# A nanobody against a carboxymuconolactone decarboxylase family protein

The starting design is a 118-residue nanobody that sets all three binding loops (CDRs) and part of its framework against a bacterial carboxymuconolactone decarboxylase family protein. Nothing here is measured: structures and effects on binding alike are computed predictions.

Target: MTTETRLERGRRMLDRIDGQAGQAVIDALQDIAPDFADYLFEYPFGDIMSRPGLGLREREIATVAALCALGTAENQLRVHIQAALNCGVSRDEIVEILMQMSVYAGFPAALNGLMVAKQVFSQGEHGGER

Starting design: EVQLLESGGGEVQPGGSLRLSCAASGFTLDDYGMHWYRQAPGKQREWVSTISFDGSINYAESVKGRFTISRDNAKNTLYLQMSSLRAEDTAVYYCARLSGIFPPKDVWGQGTLVTVKP

Backbone model:
């Protein structure tokens, strides 16, 4: 049986949670920071997200909360709201997570997160724009 | 090439049942979260149901208790079993694999029409 490398595991993990997004990450970085895509696959996804001690659903809940509270990572919040939906987190649960961040990161961060969620939720309603 | 193809739509009486299929090619369906959407004439497309890659299931409130999402990994096919159908369920039904990345890497089927006759 072939043992999976950190890179292969990380690429597979990102692809699973975000609809085969791995190649798009490579394409976006290849002209300025090609090695950074490998680091992104290997460590966050290959080493951390793949650990068995917490399921992917729970990890995406934590990730959405963290990115919302950070307040400066809107593009990554968008990615991870969709990844959470793909991992079985419901739309109602996403809204609850983001509202909860008003307590810890303030209303501006929570409101911004809710607007990102609206964008993600409406993405499927506009099908064919891609 | 990655593709999704819906089938199983048709005309049905109120209270009736239909089973929709979504055959996936170019990827292994159970590796991803998969979604059903529908679009009624003159309306925006709306979400119906999701099955995650680990089998967790969510439904829109309007279909909960009447629709069942499932998949057959051996056939690489997603299903939507619809029962107790109502006039408001009339729509074109789509299956999708969705991504949050920009530009979007979403995969949609062509859709299959379900008509619930009065």
């Amino acid at each position: 049986m072939t043992t999976e490398t950190r890179l292969e595991r990380g690429r597979r993990m990102l692809d699973r949670i975000d609809g085969q997004a791995g190649q798009a990450v490579i394409d976006a970085l290849q002209d300025i920071a090609p090695d950074f895509a490998d680091y992104l696959f290997e460590y966050p996804f290959g080493d951390i997200m793949s650990r068995p001690g917490l399921g992917l659903r729970e990890r995406e809940i934590a990730t959405v909360a963290a990115l919302c509270a950070l307040g400066t990572a809107e593009n990554q919040l968008r990615v991870h709201i969709q990844a959470a939906l793909n991992c079985g987190v419901s739309r109602d649960e996403i809204v609850e997570i983001l509202m909860q961040m008003s307590v810890y990161a303030g209303f501006p961060a929570a409101l911004n997160g809710l607007m990102v969620a609206k964008q993600v939720f409406s993405q499927g309603e506009h099908g064919g724009e891609r | 090439e990655v593709q999704l193809l819906e089938s199983g739509g048709g005309e049905v009486q109120p209270g009736g049942s239909l089973r929709l299929s979504c055959a996936a090619s170019g990827f292994t369906l159970d590796d991803y979260g998969m979604h059903w959407y529908r679009q009624a004439p003159g309306k925006q497309r709306e979400w119906v149901s999701t099955i995650s890659f680990d089998g967790s299931i969510n439904y829109a409130e309007s279909v909960k208790g009447r629709f069942t999402i499932s998949r057959d990994n051996a056939k690489n096919t997603l299903y939507l079993q619809m029962s107790s159908l109502r006039a408001e369920d009339t729509a074109v039904y789509y299956c999708a694999r969705l991504s949050g990345i920009f530009p979007p890497k979403d995969v949609w089927g062509q859709g299959t029409l379900v008509t619930v006759k009065p």

Numbering is sequential along each chain, without an antibody scheme. The binder's CDR1 lies against target Asp15, Arg16, Gly19 and Gln20, while CDR2 reaches the region around target Cys87. CDR3 hydrogen-bonds to target Asp18, Gln20, Asn86 and Gln123, and the framework meets the target's Arg91 and C-terminal tail. All mutations are in the binder, and each variant is compared with its parent, the best design so far.

## CDR2 and CDR3 at the target surface

The first mutation is Asp54→Glu, in CDR2, where the aspartate only grazes target Cys87. The variant's predicted grip on the target tightens greatly, and it becomes the parent. Glutamate carries the same charge one methylene farther out and brushes target Leu56 instead. Such faint contact does not explain so large a gain.

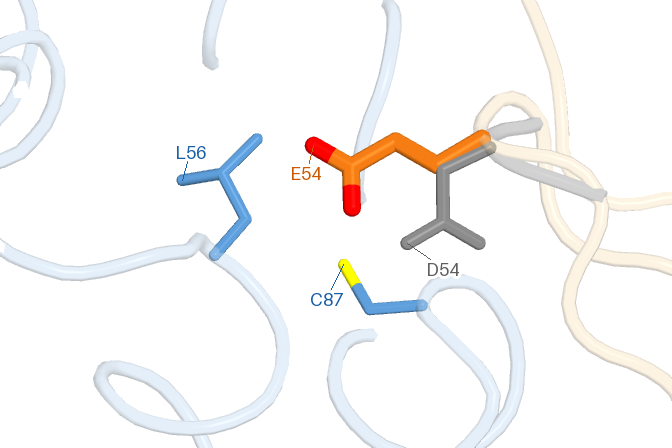
Asp54→Glu, with the old side chain in gray, the new one in orange, and target Leu56 and Cys87 in blue. Throughout, dashed lines are the polar contacts of just the one model drawn; some don't hold up in repeat predictions, and the text doesn't count them.

Asp106→Ser changes a CDR3 residue that hydrogen-bonds to target Gln123. This variant is expected to bind about as well as the parent, which is retained. Serine also bonds to that glutamine, suggesting that a neutral polar group suffices.

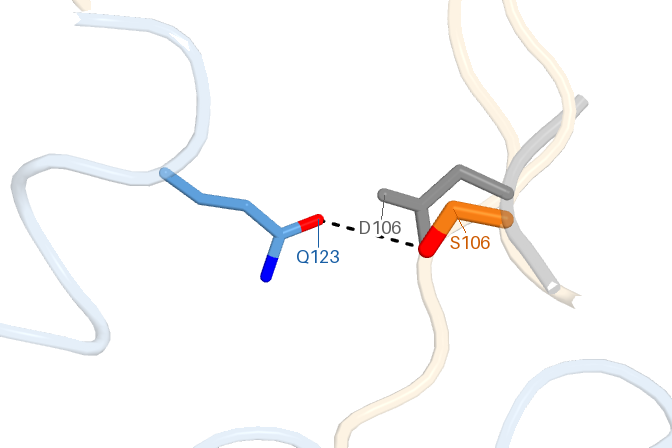
Asp106→Ser beside target Gln123.

Ser99→Pro replaces a CDR3 serine that hydrogen-bonds to both the side chain and backbone of target Asp18 and, through its own backbone, to target Gln123. Affinity is estimated to be far below the parent's, so serine stays. The variant cannot be placed reliably on the target. Proline lacks both a hydroxyl and a backbone NH and restricts the loop's shape, any of which could disrupt these bonds.

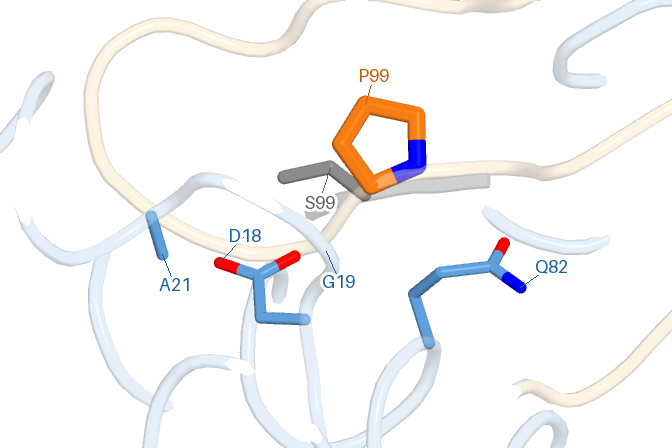
Ser99→Pro with target Asp18, Gly19, Ala21 and Gln82.

Asn58→Thr alters a CDR2 residue that bonds to the backbone of target Gly88 and rests on target Ser90. Were the binder to take on this mutation, the expected result would be a loss of binding, so it is dropped. Threonine still touches the serine but loses the hydrogen bond, probably because its polar group has a shorter reach.

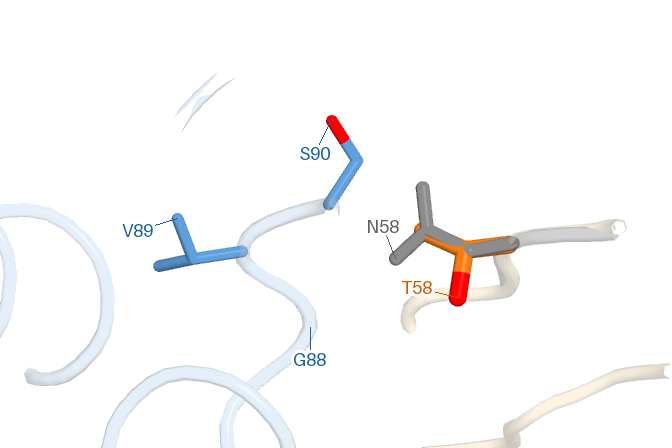
Asn58→Thr with target Gly88, Val89 and Ser90.

Lys105→Asp reverses the charge of a CDR3 residue lying against target Ala24. Adding it is predicted to make binding weaker, and lysine is kept. Aspartate leaves the alanine and only skims target Gln20. Losing lysine's long hydrocarbon stem may be the cost, although charge could also matter.

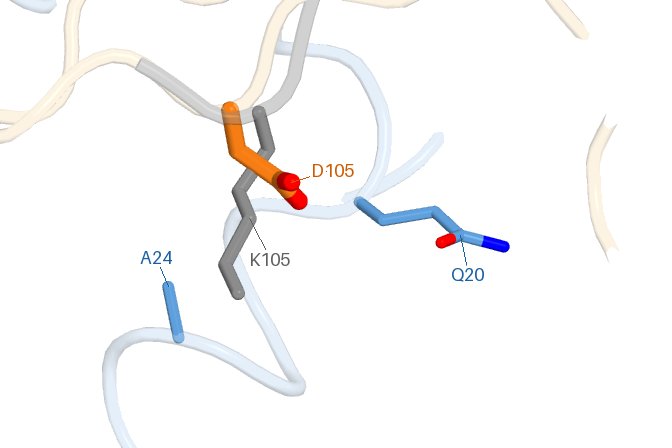
Lys105→Asp near target Gln20 and Ala24.

## Around the target's Asp18 loop and Gln82 helix

Tyr32→Val removes a CDR1 ring that spans target Asp15, Arg16, Gly19 and Gln20. Modelled binding remains comparable, and the parent stands. Valine reaches only the last two of these. Binder Asp31 also loses its salt bridge to target Arg16, while binder Arg97 and Ser99 lose hydrogen bonds to target Gln20 and Asp18, respectively. The contacts do not explain why this costs so little.

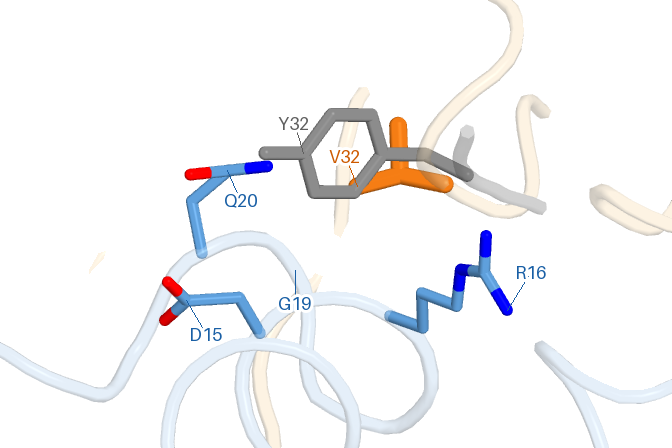
Tyr32→Val with target Asp15, Arg16, Gly19 and Gln20.

Gly100→Trp puts a large ring at a CDR3 position whose backbone hydrogen-bonds to target Asp18. The computed grip loosens sharply, and the mutation is set aside. No dependable binding arrangement emerges. The loop may have little room here, or may need backbone angles that glycine adopts most easily.

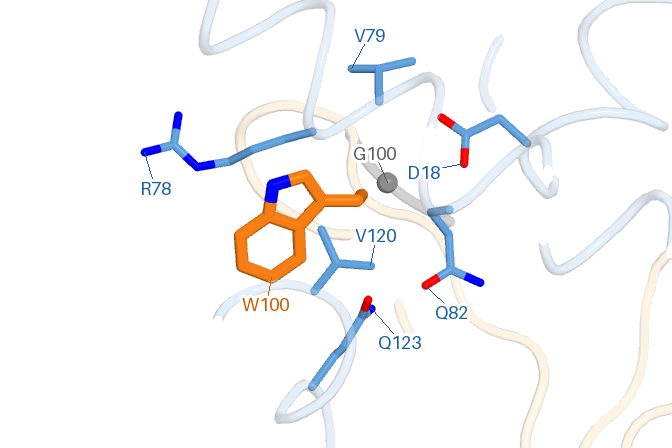
Gly100→Trp with target Asp18, Arg78, Val79, Gln82, Val120 and Gln123.

Glu54→Asp + Leu98→Thr changes two loops. The CDR2 glutamate brushes target Leu56, while the CDR3 leucine leans on target Gln82 and bonds through its backbone to target Asn86. The variant is expected to bind far more weakly than the parent, so neither mutation is kept. Its contacts are uncertain. Restoring aspartate undoes the earlier large gain, so the loss cannot be assigned to threonine.

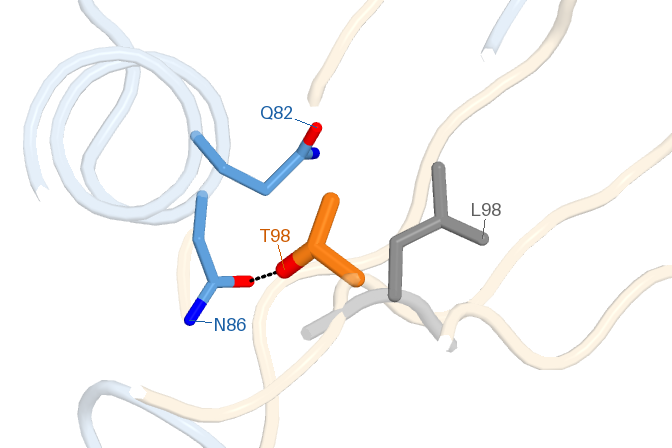
Leu98→Thr beside target Gln82 and Asn86.

Leu98→Glu changes only the leucine that meets target Gln82 and Asn86. Estimated affinity is much lower than the parent's, and leucine remains. The variant has no well-defined position on the target. A plausible cause is the cost of stripping water from a carboxylate where a nonpolar side chain sits in the parent.

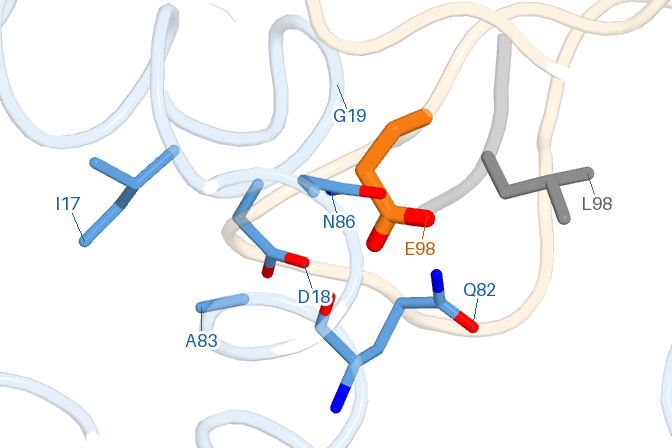
Leu98→Glu, laid onto the parent's pose, with target residues including Asp18, Gln82 and Asn86.

Gly100→Tyr places a different aromatic residue at the glycine whose backbone bonds to target Asp18. Were the binder to adopt it, a large loss of binding would be expected, so the parent is unchanged. The modelled complex is again unreliable. As with tryptophan, crowding or reduced backbone freedom is a likely cause.

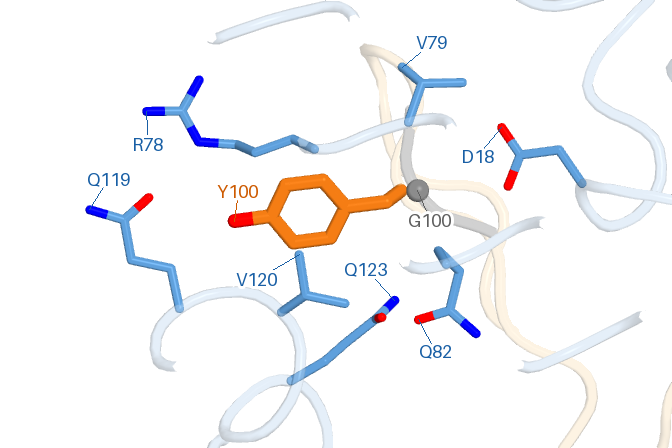
Gly100→Tyr with target residues including Asp18, Val79, Gln82 and Gln123.

## The CDR2 and CDR1 face

Ser52→Tyr enlarges a CDR2 residue that sits against target Cys87. This mutation is predicted to make binding much weaker, and it is not carried forward. No trustworthy contacts can be assigned, but serine probably occupies a space too tight for a ring.

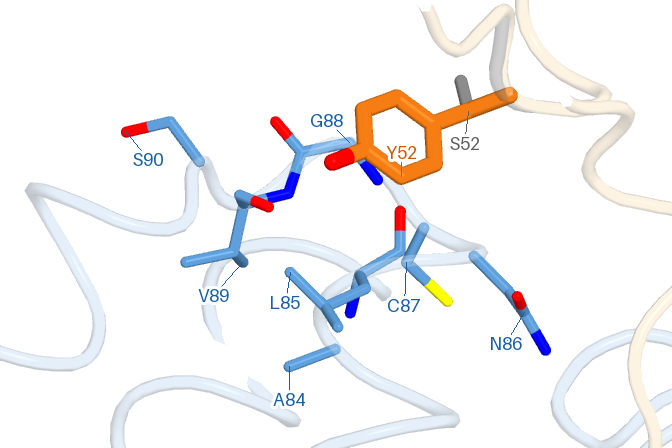
Ser52→Tyr, laid onto the parent's pose, with target Ala84 through Ser90.

Ser56→Tyr enlarges another CDR2 serine, which lightly touches target Cys87 and Gly88. Predicted binding improves, and this variant becomes the parent. Tyrosine lies against target Arg57 and Gly88, although binder Tyr37 loses its hydrogen bond to target Arg91. Aromatic rings pack well against arginine and the exposed backbone of glycine, so the gain plausibly comes from covering surface that serine leaves open. The same substitution thus has opposite effects at binder positions 52 and 56.

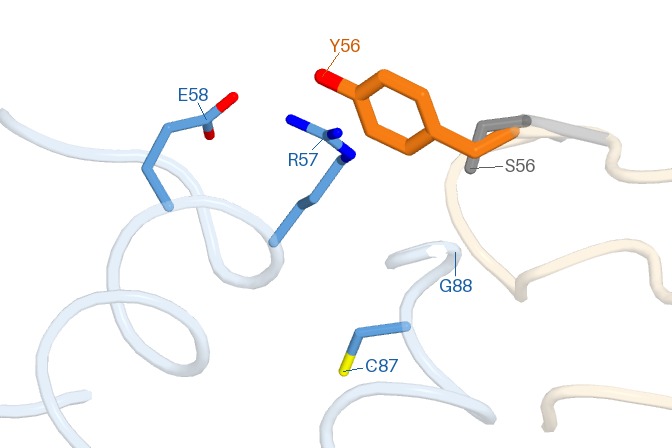
Ser56→Tyr with target Arg57, Glu58, Cys87 and Gly88.

Tyr32→Val is now made in the new parent, whose ring still covers target Asp15, Arg16, Gly19 and Gln20. The modelled grip neither tightens nor loosens appreciably, and tyrosine stays. Valine touches only target Gln20. Binder Asp31 loses its packing and salt bridge with target Arg16, and binder Phe53 leaves target Leu56, while binder Pro104 gains contact with target Gln123. Despite its broad footprint, the ring appears dispensable in both backgrounds.

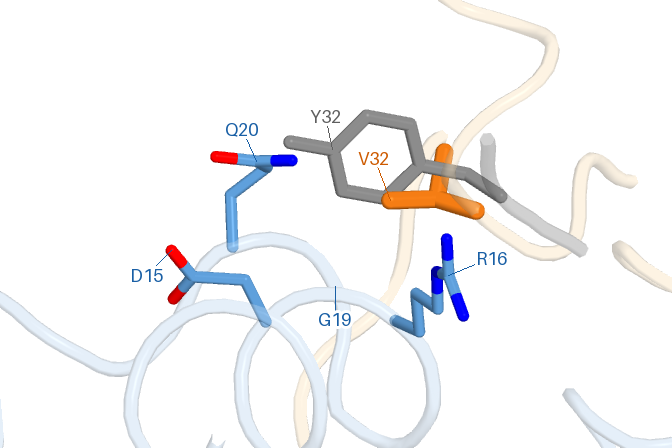
Tyr32→Val beside target Asp15, Arg16, Gly19 and Gln20.

Gly33→Gln adds a side chain to a CDR1 residue in glancing contact with target Arg16 and Asn86. The variant is predicted to show far weaker binding than the parent and is dropped. Its placement is uncertain, and glutamine may simply not fit. A glycine with little contact can still matter by letting its neighbours approach the target.

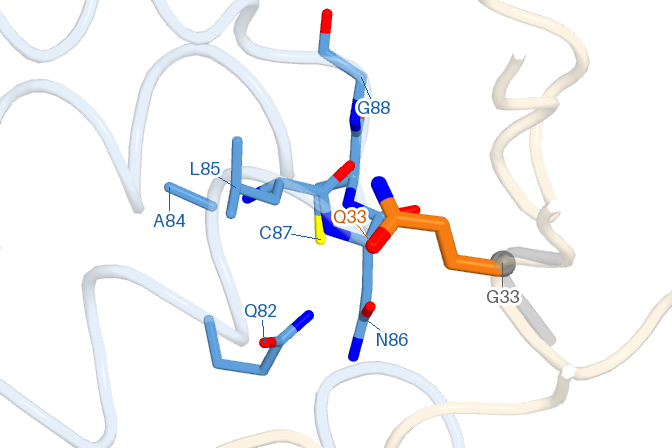
Gly33→Gln, laid onto the parent's pose, with target Gln82 and Ala84 through Gly88.

## CDR3 and the adjoining CDR1

Gly100→Asn introduces a modest polar side chain where the binder's backbone bonds to target Asp18. Affinity is estimated to be lower than the parent's, so glycine is retained. Asparagine preserves the backbone bond, touches target Arg78 and Gln82, and hydrogen-bonds to target Gln123. Binder Ser99 and Ile101 also gain contact with target Gly19 and Val79, respectively. Crowding or backbone strain, milder than with the rings, may outweigh these additions.

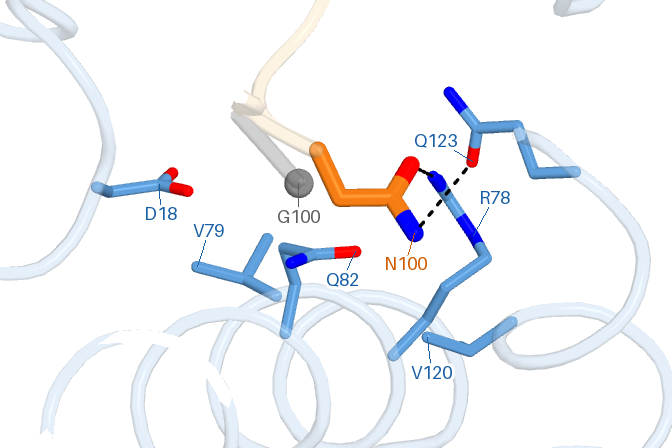
Gly100→Asn with target Asp18, Arg78, Val79, Gln82, Val120 and Gln123.

Ile101→Arg + Pro104→Glu changes two CDR3 residues. The isoleucine rests on target Ala21, Ala24 and Val25 and bonds through its backbone to target Asp18, while the proline makes no lasting contact. With both mutations, the expected result is an improvement in binding, and the variant becomes the parent.

Arginine keeps the backbone bond, forms a salt bridge with target Asp18, hydrogen-bonds to target Gln76 and lies along target Val79. Binder Phe102 takes over the nonpolar patch that isoleucine vacates, while binder Asp31 loses its packing against target Arg16. The new glutamate has no steady partner on the target. Pairing the target's aspartate while keeping the patch covered could explain the gain, but neither mutation is tested alone.

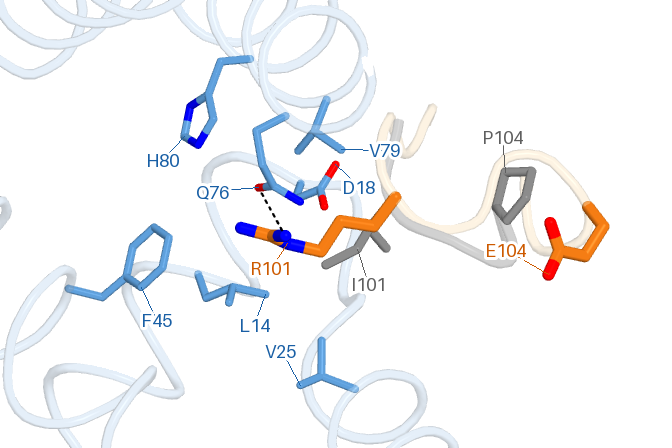
Ile101→Arg + Pro104→Glu with target residues including Asp18, Val25, Gln76 and Val79.

Gly33→Gln is repeated in this parent, where the glycine again just grazes target Arg16 and Asn86. Adding it is expected to make binding far weaker, so glycine stays. Once more there is no reliable bound structure, suggesting that the altered CDR3 does nothing to accommodate glutamine.

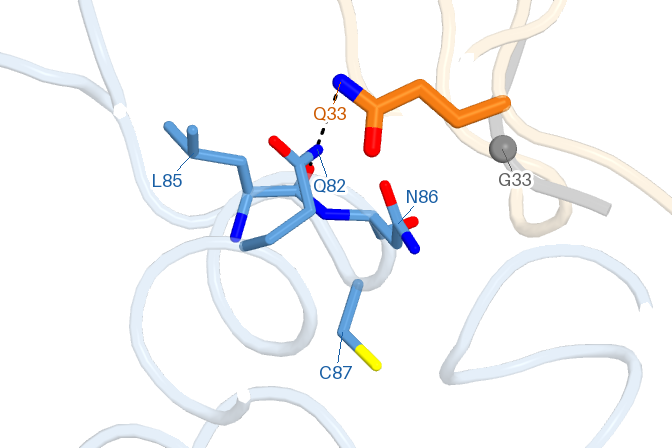
Gly33→Gln with target Gln82, Leu85, Asn86 and Cys87.

Arg97→Asn shortens a CDR3 residue that lies across target Gly19 and Gln20, hydrogen-bonding to the former's backbone and the latter's side chain. Computed binding deteriorates greatly, and arginine is kept. The new contacts cannot be established, but asparagine is probably too short to make the same bonds.

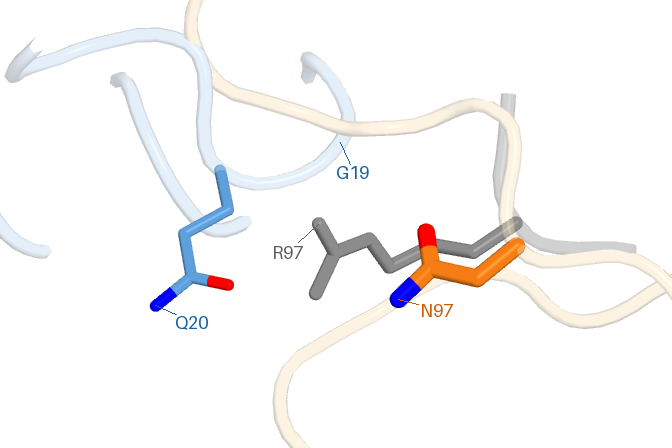
Arg97→Asn, laid onto the parent's pose, with target Gly19 and Gln20.

## The whole interface

The best design carries Asp54→Glu + Ser56→Tyr + Ile101→Arg + Pro104→Glu. It is predicted to bind far better than the starting design, with a well-defined modelled interface.

Final design: EVQLLESGGGEVQPGGSLRLSCAASGFTLDDYGMHWYRQAPGKQREWVSTISFEGYINYAESVKGRFTISRDNAKNTLYLQMSSLRAEDTAVYYCARLSGRFPEKDVWGQGTLVTVKP

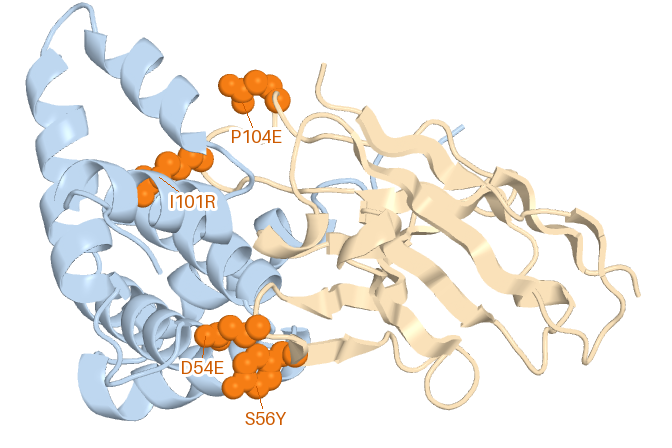
The final complex, with the target in pale blue, the binder in pale orange and the side chains that differ from the start as orange spheres.

The predictions favor a CDR3 that fits closely around target Asp18, Gly19 and Gln20. On the binder, that means a long hydrogen-bond donor in Arg97, a nonpolar Leu98, a small hydroxyl-bearing Ser99 and a flexible Gly100. Binder Arg101, favored together with Glu104, pairs with target Asp18, while binder Phe102 and Lys105 cover the helix around target Ala24. In CDR2, the predictions favor a small Ser52, glutamate over aspartate at 54, an aromatic Tyr56 and an Asn58 amide that reaches the target's backbone.

Binder positions 32 and 106 tolerate valine and serine, respectively. The predictions weigh against added bulk at binder positions 33, 52 and 100, proline at 99, acidic residues at 98 and 105, and shorter side chains at 58 and 97.